The binder covers a patch of the Roadblock/LC7 domain-containing protein from Myxococcota that runs along a helix bearing both nonpolar and charged side chains, and extends onto an acidic loop and a nearby strand. The binder is a 67-residue miniprotein that meets this surface with two helices.

Target sequence: MRTHERRRLRATTATQALRFQLAACCKDGAIDAMVVADEDGMPLASSGDTYACDEVAARMVLVGTRIKEFAGTLLGQGVQWNVQMAKVEIEGTELLVCAVGGTAEQRTRQIARGASGALRILAA

Starting binder sequence: MTEKERREFITDIIELEKNKLPHMYRKLKKAREKAEKGDEKGKKKAERVQIVINLMINFIPDLKALL

All structures and all gains or losses in binding here are computed, and none has been checked by experiment. Each mutant is compared with the template, meaning the best design so far, which at first is the starting binder.

Binder F59, in the second helix, rests against target R59, L62 and L74. What does F59->T do?

Computed binding goes down sharply, and the mutant cannot be placed on the target with confidence. Threonine is much shorter and more polar than phenylalanine, so it probably cannot span the surface that the ring covers.

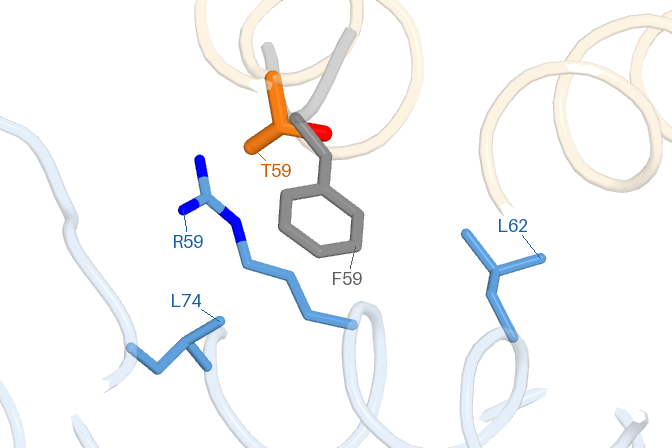
F59->T is laid onto the template's pose near target R59, L62 and L74, with the old side chain gray, the new one orange and target residues blue. In every panel, a dashed line is a polar contact in that particular model; the text follows the consensus of the predictions, so the two can differ.

How does the binder respond to M56->L, which replaces a second-helix methionine lying against target L62?

The substitution is predicted to impair binding severely. No reliable pose emerges, so the reason is uncertain. Both residues are hydrophobic, but the slender, flexible methionine may fit a space that branched leucine cannot.

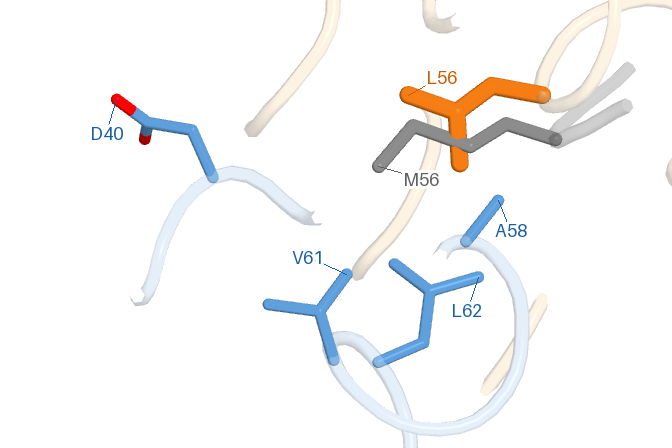
M56->L is shown with target D40, A58, V61 and L62.

In the first helix, binder K20 forms a salt bridge with target D40, hydrogen-bonds to the backbone of E39, and touches D40 and L62. What follows from K20->E?

Predicted affinity decreases greatly, and the model gives no dependable arrangement of the complex. Reversing the charge would put a carboxylate beside the target's acidic loop, likely turning attraction into repulsion.

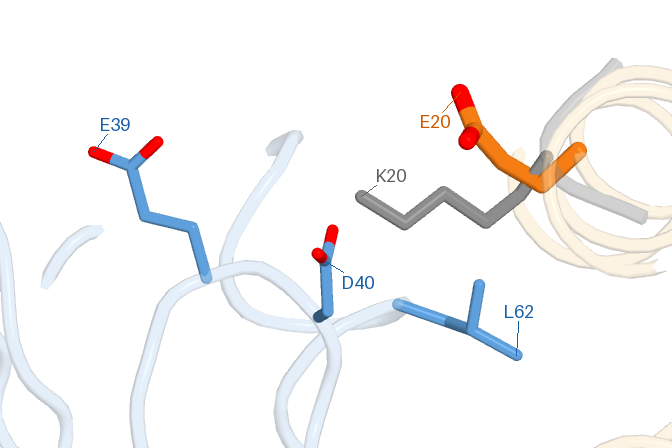
K20->E is overlaid on the template's pose beside target E39, D40 and L62.

What happens with L16->E, where the binder's first helix leans on target T65 and R66?

There is a large drop in computed binding, with no trustworthy pose to inspect. Glutamate might seem a natural partner for arginine, but leucine probably uses the nonpolar parts of these target side chains, where burying a charge would be costly.

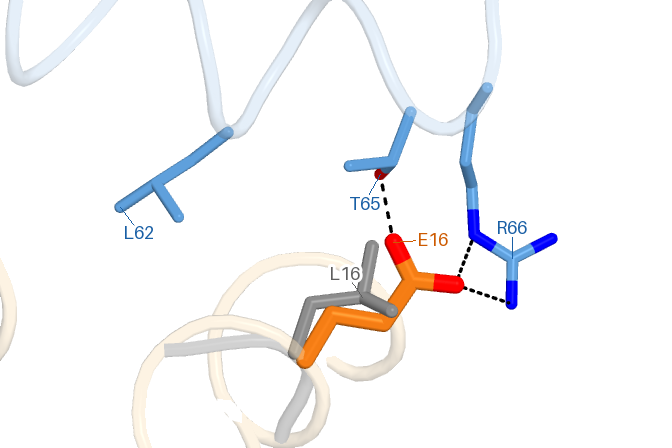
L16->E appears alongside target L62, T65 and R66.

Binder K20 links the target's acidic loop with target L62. How does an aromatic replacement, K20->Y, fare?

It is predicted to impair binding. Tyrosine keeps the hydrogen bond to the target E39 backbone and the contact with L62, but neither pairs with nor packs against D40. Binder F59 also loses touch with target L62. The missing positive charge is a likely cause.

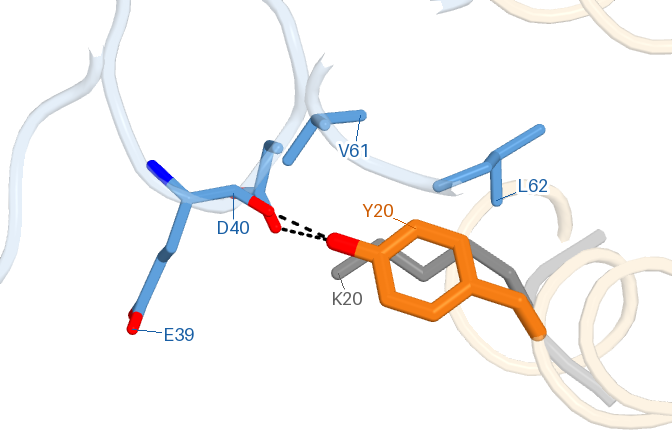
K20->Y is shown among target E39, D40, V61 and L62.

Near the end of the second helix, binder D62 makes a salt bridge with target R59. What is the effect of lengthening it through D62->E?

Predicted affinity decreases. Glutamate forms the same salt bridge, so the contacts do not explain the difference. One possibility is that the longer, more flexible side chain costs more to hold in place.

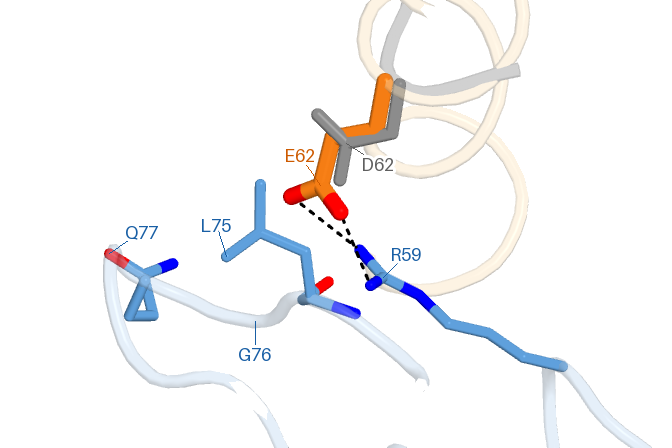
D62->E is drawn with target R59, L75, G76 and Q77.

F59->Y adds a hydroxyl to the binder ring that sits against target R59, L62 and L74. Does predicted binding change?

It goes down steeply, although tyrosine touches the same target residues. The contacts alone offer no explanation, but the hydroxyl may be partly buried without a good partner. Together with the threonine mutant, this suggests that the site prefers a large, wholly nonpolar side chain.

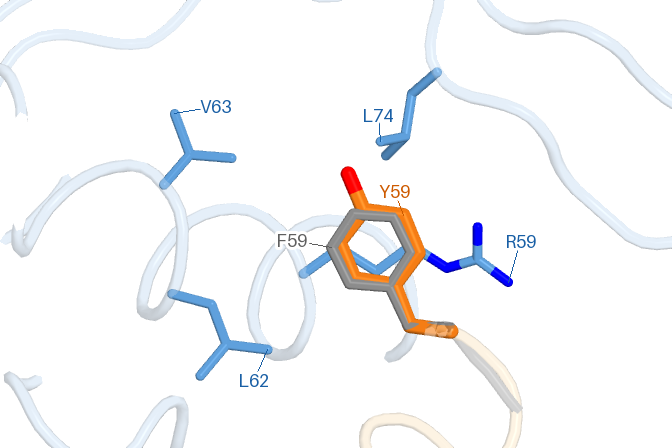
F59->Y is seen against target R59, L62, V63 and L74.

Early in the first helix, binder F9 contacts target R66 and I67. Where does F9->D leave the design?

This mutant is predicted to impair binding greatly. Aspartate forms a salt bridge with target R66 but gives up the ring's packing. Elsewhere, binder I13 reaches target V63 while binder F59 loses target L62. The new charge pair apparently cannot make up for the lost nonpolar contact.

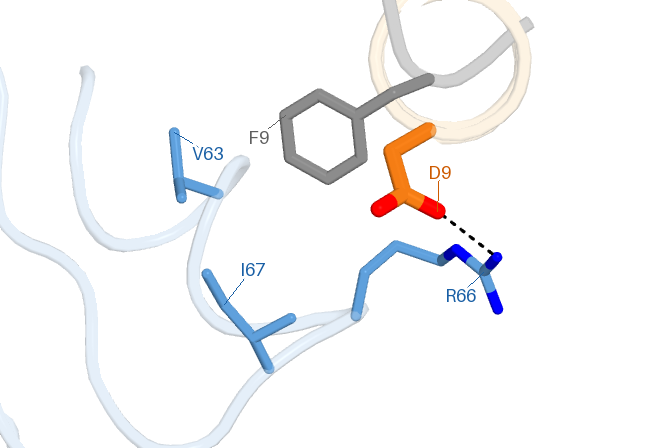
F9->D is pictured with target V63, R66 and I67.

Binder L55, in the second helix, lies along target D54, E55 and A58. What comes of swapping it for its isomer with L55->I?

Predicted affinity increases, and this mutant becomes the template. Isoleucine keeps those neighbors and also touches target R59. Branching closer to the backbone may let it fit more snugly against the target helix.

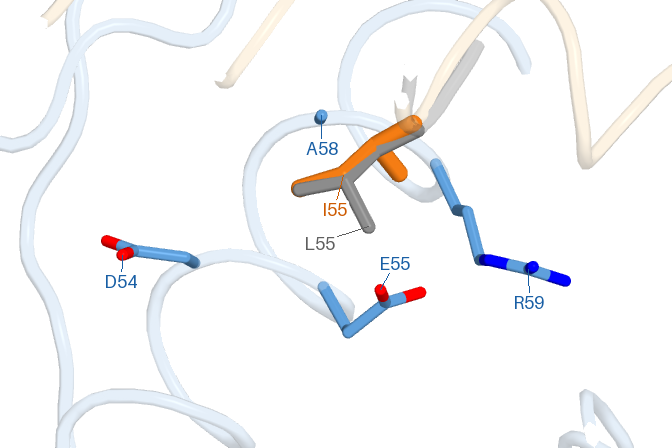
L55->I is shown beside target D54, E55, A58 and R59.

With binder I55 now touching target D54, E55, A58 and R59, how does the bulkier I55->Y compare?

Computed binding goes down, so isoleucine stays. Tyrosine retains the other contacts but misses target R59, as leucine does. Binder V52 gains contact with target A58, while binder K20 no longer packs against target D40. Shape seems to matter more than size at this position.

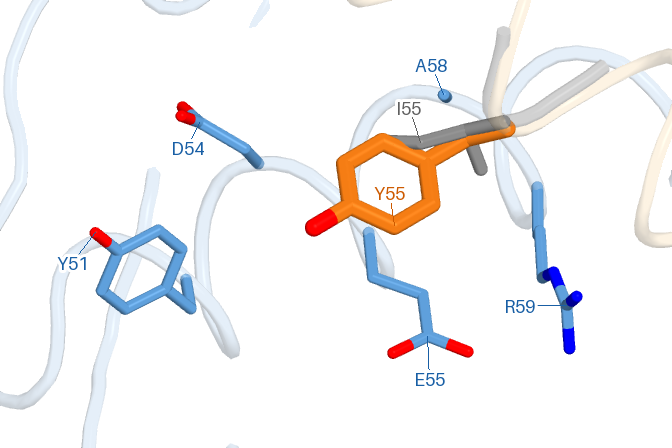
I55->Y appears with target Y51, D54, E55, A58 and R59.

Back in the first helix, binder L16 meets target T65 and R66. What does L16->I bring?

The substitution is predicted to improve binding and joins I55 in the template. Isoleucine touches target L62 and T65, trading the R66 contact for a more hydrophobic partner in this model. That shift may account for the gain, and it agrees with the poor showing of glutamate here.

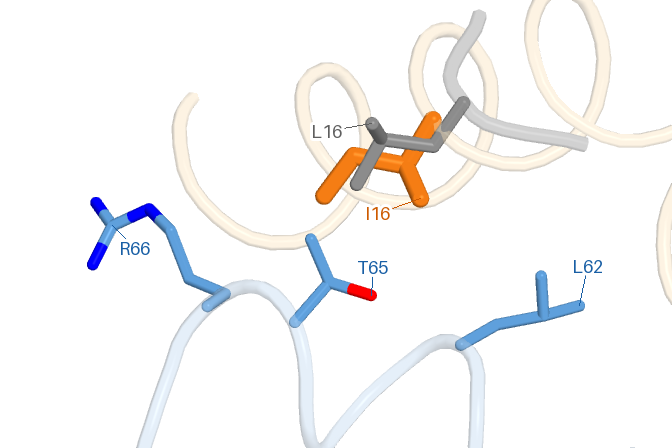
L16->I is drawn next to target L62, T65 and R66.

Binder K45, in the second helix, has no consistent contact with the target. What is the result of K45->L?

Predicted affinity is essentially unchanged, and the template keeps lysine. Leucine only grazes target M42, while binder I16 picks up target R66. The position probably lies too far toward the rim for a hydrophobic side chain to bury much surface.

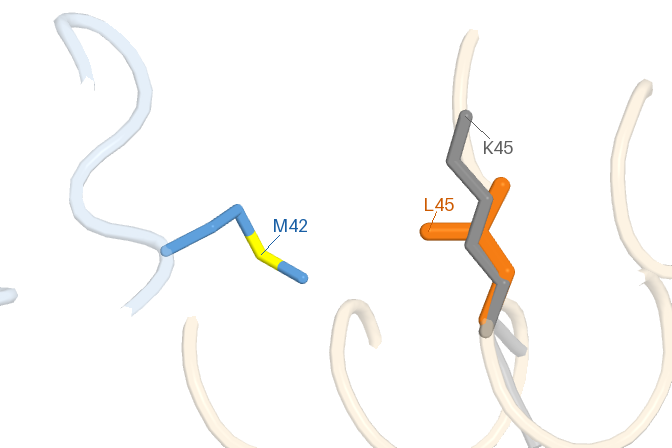
K45->L is shown with target M42.

M24->Q puts an amide where a methionine of the binder's first helix rests on target D40. How does this mutant behave?

Its computed binding goes down. Glutamine hydrogen-bonds to the target D40 backbone, and binder I16 and R48 gain contacts with target R66 and M42, respectively. However, binder K20 loses its salt bridge and packing with target D40, along with its hydrogen bond to E39. The new bond seems to come at the expense of a more valuable network next door.

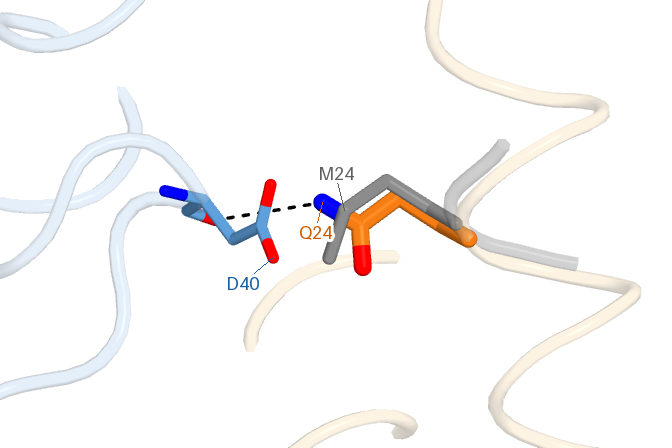
M24->Q is pictured beside target D40.

Farther along the first helix, binder K27 also forms a salt bridge with target D40. What happens when K27->N removes its charge?

Computed binding holds about level, and the substitution is not carried forward. Asparagine hydrogen-bonds to target D40 instead. Binder I16 and R48 gain packing on target R66 and M42, while binder K20 and V52 lose theirs on D40 and M42. These changes may offset one another, or a neutral polar contact may simply suffice here.

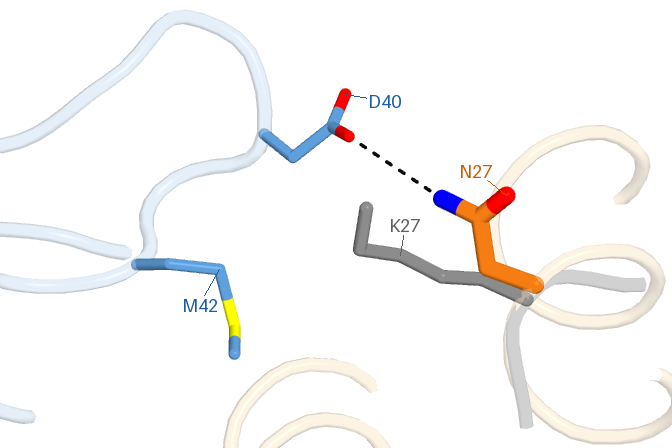
K27->N is seen with target D40 and M42.

K20->R keeps the positive charge of the binder lysine that engages target E39, D40 and L62. Which way, if either, does predicted affinity move?

It decreases, so lysine remains. Arginine preserves the hydrogen bond to the target E39 backbone and the L62 contact, and binder I16 gains target R66, but the salt bridge and packing with D40 disappear. Tyrosine loses the same interactions, which suggests that this position needs both a positive charge and the geometry to deliver it to target D40.

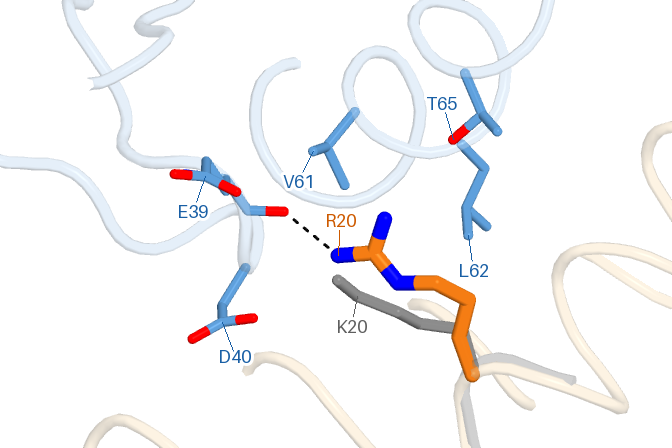
K20->R is shown among target E39, D40, V61, L62 and T65.

Binder E17, in the first helix, lies against target L62. What does E17->T do?

Computed binding goes up, and the substitution is kept. Threonine touches the same target residue, so no new contact explains the gain. A small, uncharged side chain with a methyl group is plausibly a better neighbor for leucine than a carboxylate that prefers to stay in water.

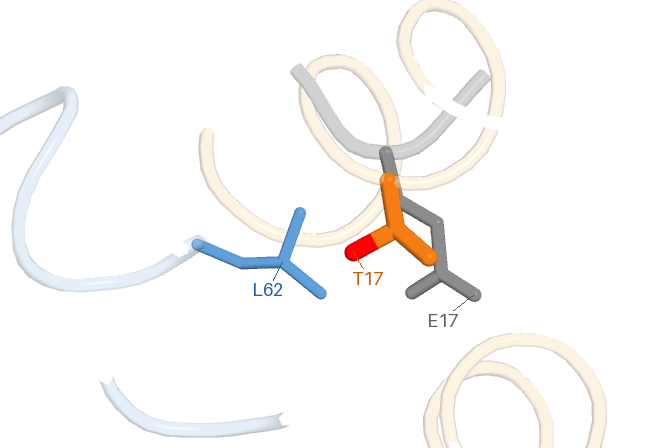
E17->T is drawn against target L62.

The best design overall carries L16->I/E17->T/L55->I. Its predicted affinity is far higher than that of the starting binder, and its interface is modelled with confidence.

Final binder sequence: MTEKERREFITDIIEITKNKLPHMYRKLKKAREKAEKGDEKGKKKAERVQIVINIMINFIPDLKALL

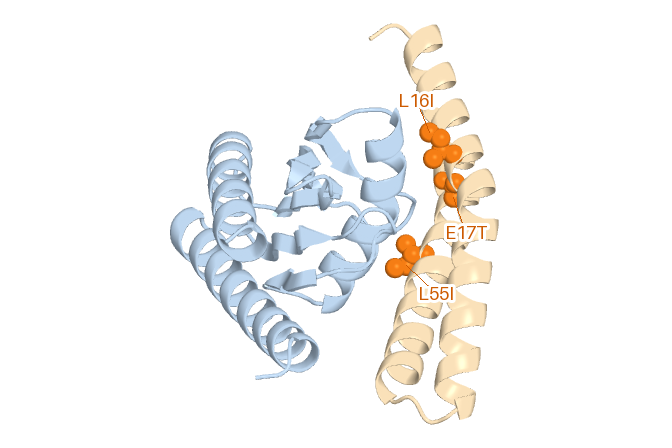
The whole final complex is shown with the target pale blue, the binder pale orange and the side chains that differ from the start as orange spheres.

The predictions favor a binder that surrounds target L62 with closely fitting, largely nonpolar side chains. Binder I13, I16, T17, M56 and F59 all meet there. Among the residues compared, isoleucine is preferred at binder position 16, threonine at 17, methionine at 56 and phenylalanine at 59. On either side, binder F9 covers target I67, and binder I55 fits along the target helix from D54 to R59.

Around this center, the predictions favor precisely placed charges: lysine at binder position 20 for the E39 backbone and D40 of the target, with methionine nearby at 24, and aspartate at binder position 62 for target R59. Binder positions 27 and 45 appear more tolerant. The changes to avoid are polar or charged groups at binder positions 9, 16 and 59, tyrosine at 55, and anything that separates binder K20 from target D40. Even conservative substitutions call for care, since M56->L, F59->Y, D62->E and K20->R are all predicted to impair binding.